Side-chain replacements in a minibinder designed against GlnK1

The starting design is a helical minibinder of 91 residues, modelled with its second and third helices, and the loop between them, lying against the nitrogen regulatory protein GlnK1. All structures and effects on binding described here are computed predictions, and none has been measured in an experiment.

Target sequence: MKKVEAIIRPEKLEIVKKALSDAGYVGMTVSEVKGRGVQGGIVERYRGREYIVDLIPKVKIELVVKEEDVDNVIDIICENARTGNPGDGKIFVIPVERVVRVRTKEEGKEAL

Starting design: GKDEFADAFADYAIANARNPKLPQQRLALALRWRVHVEQMEENFGQPVSADNPDLNLFDVMEAFLRHFGRFYPEFADELLRLYREFRRLLQ

A model of the two together, with the target as the first chain:
Amino acid sequence: MKKVEAIIRPEKLEIVKKALSDAGYVGMTVSEVKGRGVQGGIVERYRGREYIVDLIPKVKIELVVKEEDVDNVIDIICENARTGNPGDGKIFVIPVERVVRVRTKEEGKEAL
Amino acid sequence: GKDEFADAFADYAIANARNPKLPQQRLALALRWRVHVEQMEENFGQPVSADNPDLNLFDVMEAFLRHFGRFYPEFADELLRLYREFRRLLQ
């Protein structure tokens, strides 16, 4: 089993969520994140004073899938999230040793 | 509060926008507003509020929409026009 962790543009969240759900991947967690991954920030001016905005908001989508589904999930996310410009994000694939459903203590793919 | 003000403007802007893609930007507006305000407050050492003349909420929103327009240029002019209309309605 693998956890797919995708960091994408906020405006792409709804399209990616729908595409994943339509393909049968309904179990996911979404969180709002922010990071400094671009040119060291943007200088702005307010009332003659400069300040820097260097944190960029993104959304993180996490889902755990079977090994055979990983490439399909990656393709769906990339196809729906990309703009072709820097800042489109990244996908991490992480091995998962155990999955346990909190309600029932079912383990493995039964817990998905 | 600041997030409720931004949500109210976003509601107004989406209801009155001519660009049909503007509703897709609701999450980006909300997240970028929150980050922008946090970083302004940190840099200036003062809260953003309707009662603070140094970081006045209504003026900061206009500055934010100019900043937002750098990332989303196709919405830049319309958001500023809609914000100025929205702001007049609060008078």
């Amino acid at each position: 089993m693998k956890k797919v962790e995708a960091i994408i543009r906020p405006e792409k969240l709804e399209i990616v969520k729908k595409a994943l759900s339509d393909a049968g991947y309904v179990g996911m967690t979404v969180s709002e994140v922010k990071g400094r991954g671009v040119q060291g920030g943007i200088v702005e001016r307010y009332r003659g004073r400069e300040y820097i905005v260097d944190l960029i908001p993104k959304v993180k989508i996490e889902l755990v899938v079977k090994e055979e589904d990983v490439d399909n999930v990656i393709d769906i996310i990339c196809e729906n999230a990309r703009t072709g410009n820097p800042g489109d994000g990244k996908i991490f694939v992480i091995p998962v040793e155990r999955v346990v459903r909190v309600r029932t203590k079912e383990e493995g793919k039964e817990a998905l | 509060g600041k997030d409720e003000f931004a949500d109210a403007f976003a509601d107004y802007a989406i209801a009155n926008a001519r660009n049909p893609k503007l509703p897709q930007q609701r999450l980006a507006l909300a997240l970028r507003w929150r980050v922008h305000v946090e970083q302004m407050e940190e840099n200036f050492g003062q809260p953003v509020s309707a009662d603070n003349p140094d970081l006045n909420l209504f003026d900061v929103m206009e500055a934010f929409l100019r900043h937002f327009g750098r990332f989303y240029p196709e919405f830049a002019d319309e958001l500023l026009r809609l914000y100025r209309e929205f702001r007049r309605l609060l008078q």

Along helix 2, binder Leu27, Leu31, Arg32 and Val35 cover the surface around target Pro10 and Pro57, while binder Arg34 and Glu38 form salt bridges with target Glu32 and Lys34. Farther along, binder His36, Met40, Asn43 and Phe44 gather around target Tyr51. The following loop and helix 3 enclose target Tyr46, and binder His67 and Arg70 make polar contacts with target Glu44. Each variant is compared with the working design, the best one found up to that point.

F44N is expected to be a far weaker binder than the starting design. Binder Phe44, in helix 2, rests against target Tyr46, Arg49 and Tyr51, whereas with asparagine the calculation finds no reliable placement for the binder. A small polar amide probably cannot substitute for a broad ring against two tyrosines.

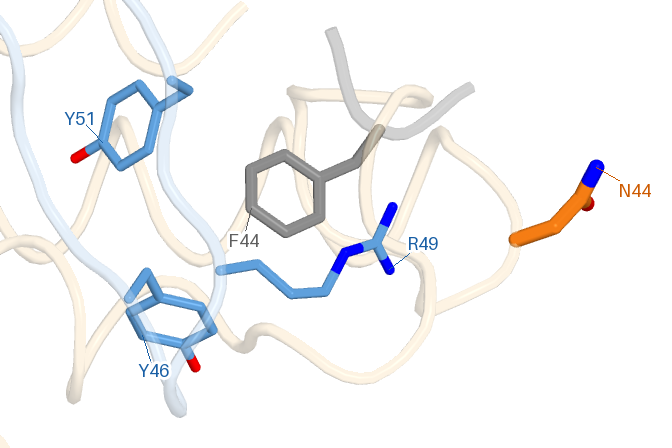
F44N, overlaid on the earlier design's pose, with the old side chain in gray, the new one in orange, and target Tyr46, Arg49 and Tyr51 in blue. These views use one predicted model apiece and draw its polar contacts as dashes; the text goes by what most predictions agree on, which may be fewer bonds.

For R34D+D54P+V60F, the predicted effect is strongly negative. Binder Arg34 pairs with target Glu32, binder Asp54 in the loop only grazes target Tyr46 and Arg47, and binder Val60 in helix 3 lies against that tyrosine. The variant yields no dependable complex. Repulsion between aspartate and glutamate, a stiffened loop and crowding by phenylalanine are all plausible causes, but they cannot be separated.

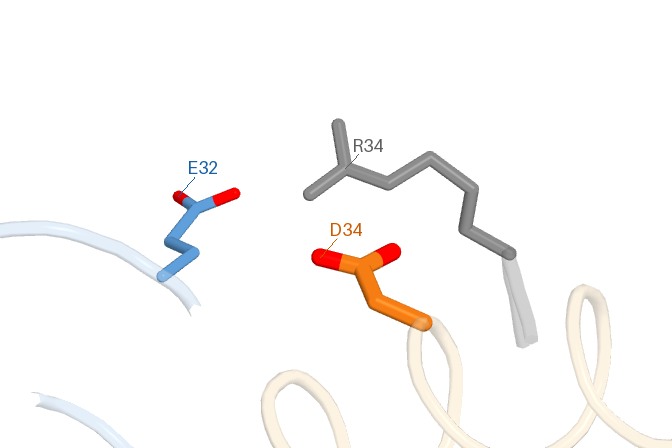
R34D, overlaid on the earlier design's pose, beside target Glu32.

Q25M is predicted to bind much more tightly and becomes the working design. Binder Gln25, in helix 2, hardly reaches target Glu11, whereas methionine settles against it. The flexible, nonpolar side chain may cover the glutamate's methylene groups without the cost of stripping water from an amide.

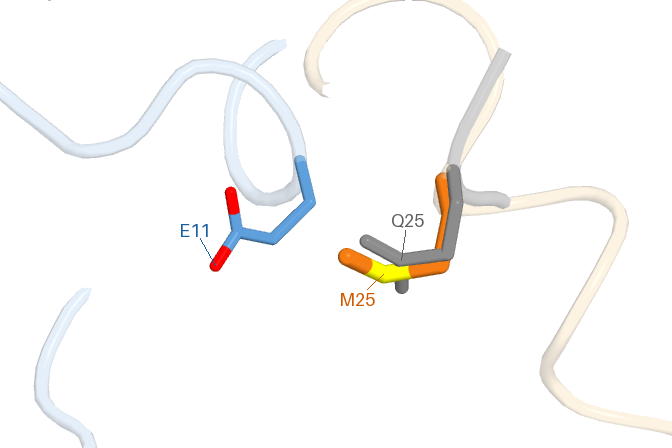
Q25M beside target Glu11.

F44W+L55W+H67L is heavily disfavored by the calculation. Binder Trp44 keeps target Arg49 but loses both tyrosines, although binder Trp55 in the loop touches target Arg49 as well as Tyr46. In helix 3, leucine gives up the hydrogen bond from binder His67 to target Glu44 and the contact with target Val53. Binder Val35 and Gln39 also lose contacts around target Asp54 and Leu55, which suggests that the combination shifts helix 2.

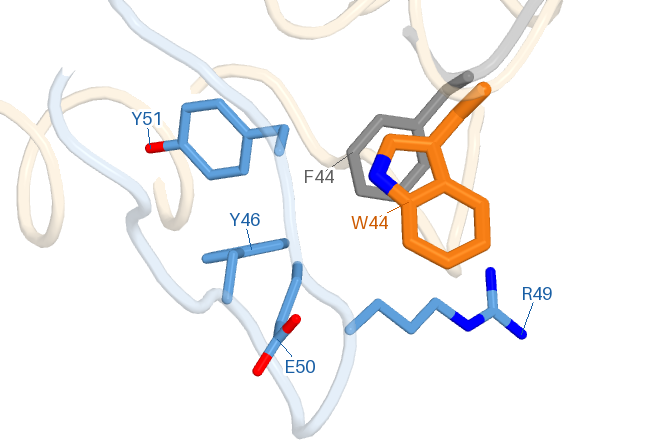
F44W with target Tyr46, Arg49, Glu50 and Tyr51.

H36Y is expected to hurt binding. At this helix 2 position, histidine and tyrosine both hydrogen-bond to target Tyr51 and lie against it and target Val53. The contacts therefore do not explain the loss.

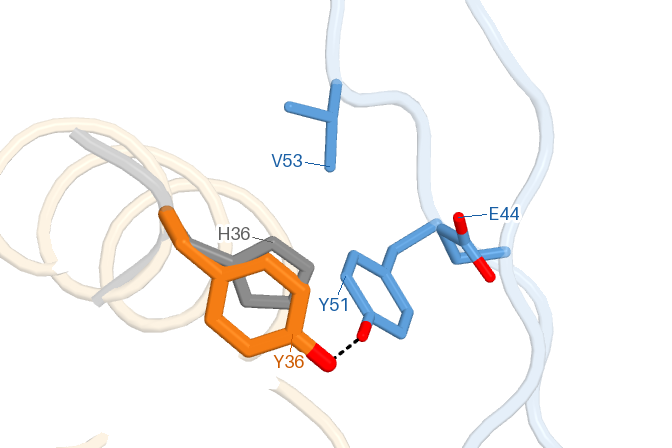
H36Y with target Glu44, Tyr51 and Val53.

R32H is favored by the calculation and joins Q25M in the working design. Histidine sits against target Pro57 just as arginine does. Elsewhere, binder His67 and Phe71 gain contacts with target Ile42 and Ile56, respectively, while binder Val35 and Gln39 lose some around target Asp54 and Leu55. A compact ring may suit the proline better than a long charged chain, or the benefit may come from a closer fit of helix 3.

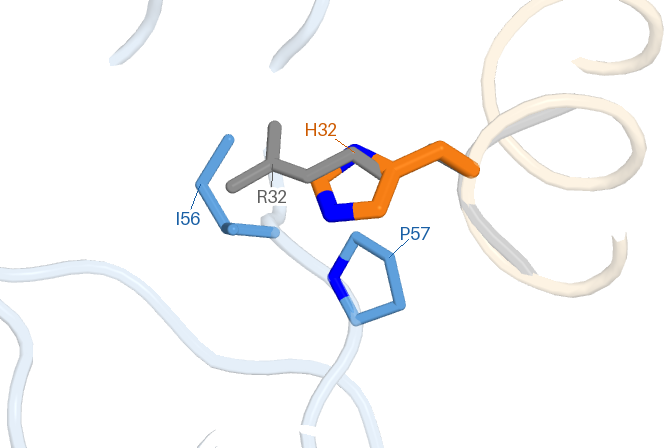
R32H with target Ile56 and Pro57.

N43Q leaves predicted binding essentially unchanged and is not kept. The longer amide, late in helix 2, retains the contact with target Tyr51, reaches target Ile52 and hydrogen-bonds to its backbone. A new hydrogen bond can bring little net gain when it replaces bonds to water, which may be the case here.

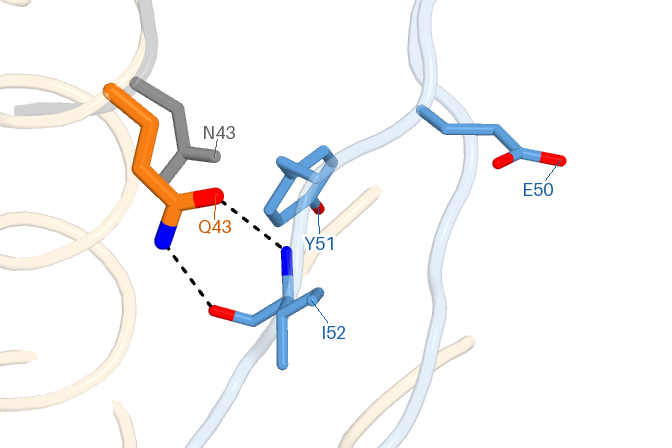
N43Q with target Glu50, Tyr51 and Ile52.

The predicted effect of F71H is also neutral, and the working design keeps phenylalanine. Binder Phe71, in helix 3, touches target Ile42 and Ile56, but the more polar histidine touches only Ile56. Meanwhile, binder Val35 regains target Leu55 and binder Gln39 recovers its hydrogen bond to target Asp54, so gains and losses may cancel.

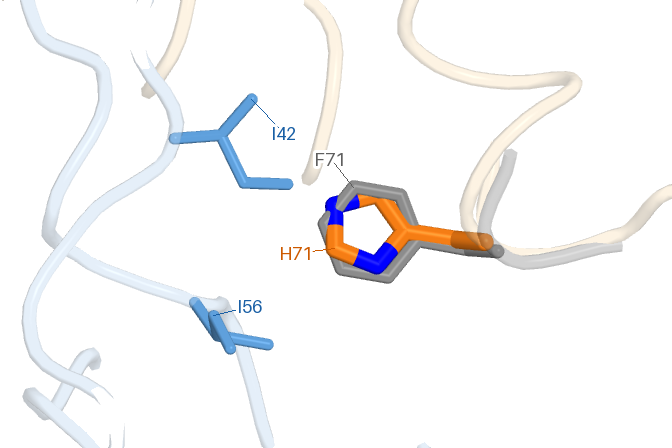
F71H with target Ile42 and Ile56.

L31F is predicted to bind far more weakly. Binder Leu31, in helix 2, nestles among target Pro10, Glu32 and Pro57, and phenylalanine loses Pro10. Both side chains are nonpolar, so the likely problem is shape: a large, flat ring seems to fit poorly between the two prolines.

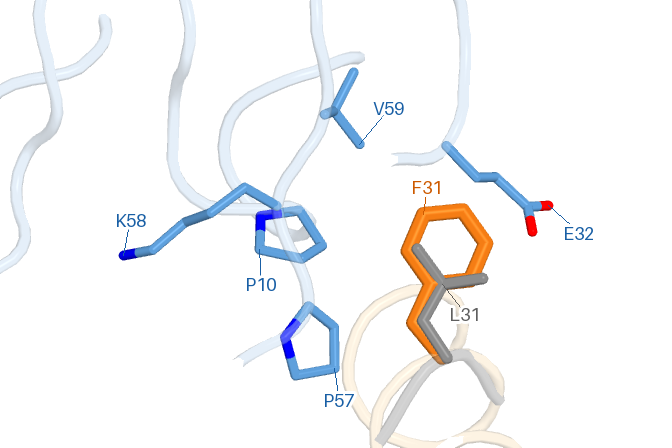
L31F with target Pro10, Glu32, Pro57, Lys58 and Val59.

P53Q+D59P+R70K is expected to bind about as well as the working design and is set aside. Binder position 53, in the loop, hydrogen-bonds to target Arg47 through its backbone, which glutamine can also do. In helix 3, binder Lys70 preserves the positive charge and the salt bridge to target Glu44. Proline largely gives up the contact of binder Asp59 with target Tyr46 and loses its salt bridge to target Arg47, so these interactions seem either minor or compensated.

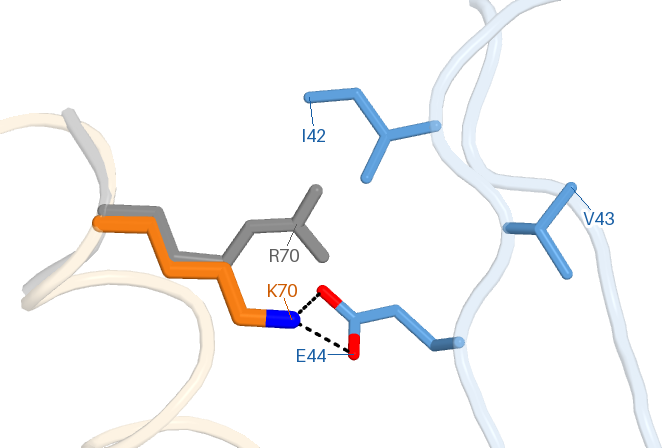
R70K with target Ile42, Val43 and Glu44.

For A30R+N43Q+F75H, the predicted effect is positive, and all three replacements enter the working design. Binder Gln43 again touches target Tyr51 and hydrogen-bonds to the backbone of target Ile52, while its own backbone now bonds to target Arg49. Binder Val35, His36 and Gln39 gain contacts with target Leu55, Val53 and Asp54, respectively. Binder positions 30, in helix 2, and 75, in helix 4, make no lasting contact with the target before or after. Since N43Q alone is neutral, one or both may act indirectly, perhaps by adjusting how the helices sit.

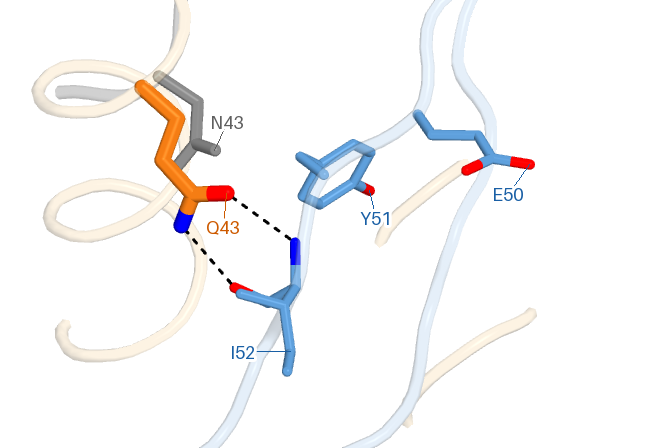
N43Q with target Glu50, Tyr51 and Ile52.

L27S+H32L+H67G is expected to be a much weaker binder. Binder Leu32 still meets target Pro57, but binder Ser27 only brushes target Pro10, and glycine removes the side chain that lay against target Ile42, Glu44 and Val53, along with its hydrogen bond. The salt bridge from binder Arg34 to target Glu32 also disappears. Lost nonpolar coverage and a helix loosened by glycine could both contribute.

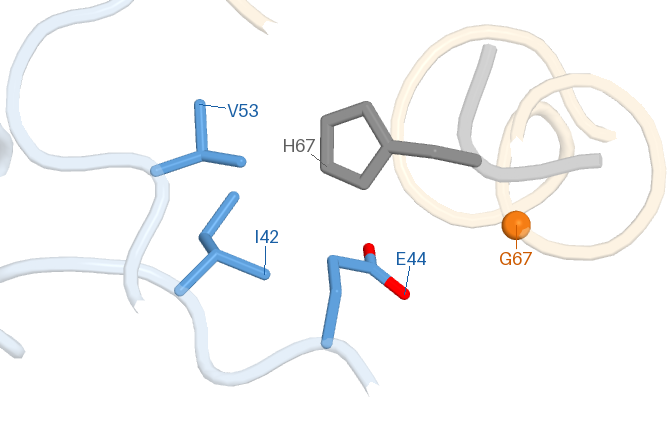
H67G with target Ile42, Glu44 and Val53.

R34Y is disfavored by the calculation. Uncharged tyrosine cannot form arginine's salt bridge to target Glu32 and finds no other stable partner, and binder Gln39 loses its hydrogen bond to the backbone of target Leu55. This single replacement suggests that positive charge matters at this point on helix 2.

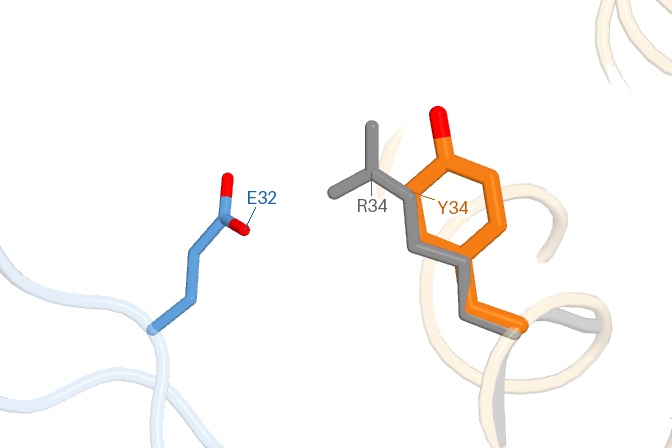
R34Y beside target Glu32.

H32L+V35I+F44S is expected to hurt binding severely. Within helix 2, binder Leu32 keeps target Pro57, and binder Ile35 adds target Ile56 to valine's contacts. However, binder Ser44 loses target Tyr46 and Arg49, and binder His36 leaves target Tyr51 for target Glu44. The result agrees with F44N, although the loss cannot be assigned to serine alone.

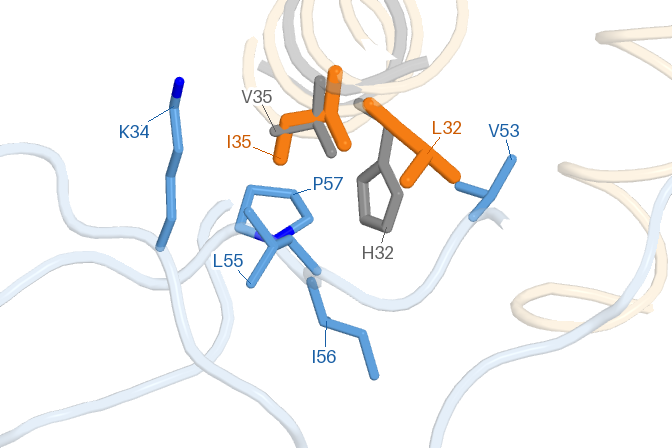
V35I and H32L with target Lys34, Val53, Leu55, Ile56 and Pro57.

With L31V+F44I+V60M, the design is predicted to bind much more weakly. Binder Val31 and Met60 retain the partners of the residues they replace, but binder Ile44 touches only target Arg49, and binder Gln39 and Gln43 lose hydrogen bonds to target Asp54 and Arg49. Nonpolar character alone may be insufficient at position 44, though the other replacements could share responsibility.

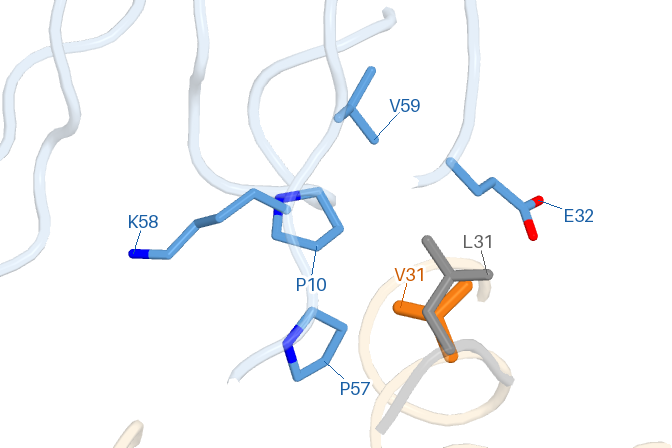
L31V with target Pro10, Glu32, Pro57, Lys58 and Val59.

The predicted effect of H32R+H36F+E85Q is negative. Binder Arg32 still touches target Pro57 but reverses an earlier favored replacement. Binder Phe36 lies against target Tyr51 and Val53 yet lacks the polar atoms for histidine's hydrogen bond. Binder position 85, in helix 4, has no persistent target contact in either form, while helix 3 loses contacts with target Ile42 and Tyr46. Either helix 2 replacement could account for the decline.

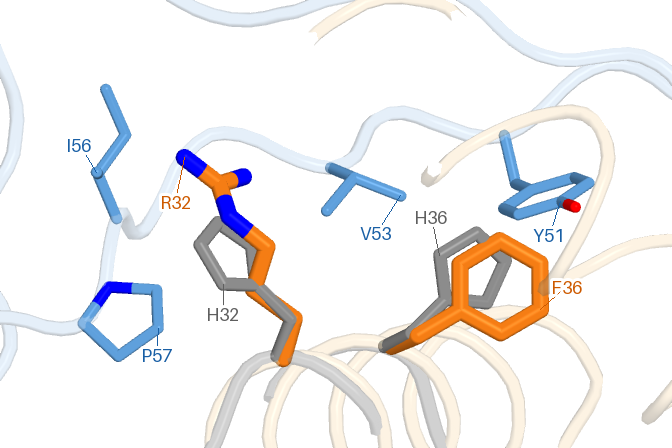
H36F and H32R with target Tyr51, Val53, Ile56 and Pro57.

The best design overall carries Q25M+A30R+R32H+N43Q+F75H. It is predicted to bind much more tightly than the starting design, and its interface is modelled with confidence.

Final design: GKDEFADAFADYAIANARNPKLPQMRLALRLHWRVHVEQMEEQFGQPVSADNPDLNLFDVMEAFLRHFGRFYPEHADELLRLYREFRRLLQ

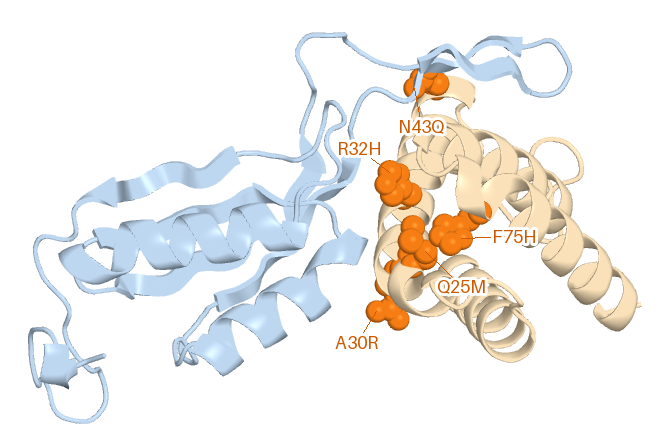
The final complex, with the target in pale blue, the binder in pale orange, and the side chains that differ from the start as orange spheres.

The predictions favor a binder whose second helix matches this target closely in shape. On the binder, that means methionine at 25 against target Glu11, leucines at 27 and 31 near target Pro10, histidine at 32 and valine at 35 on target Pro57, histidine at 36 bonded to target Tyr51, and phenylalanine at 44 spanning target Tyr46 and Tyr51. They also favor keeping binder Arg34 opposite target Glu32, and binder His67 with a positive side chain at 70 beside target Glu44. Glutamine at binder position 43 is favored only in combination, and positions 53, 59 and 71 appear more tolerant. The calculations argue against larger rings at binder positions 31 and 36, against removing the positive charge at 34, and against combinations that shorten 27 and 67. Every variant lacking binder Phe44 is predicted to bind far more weakly.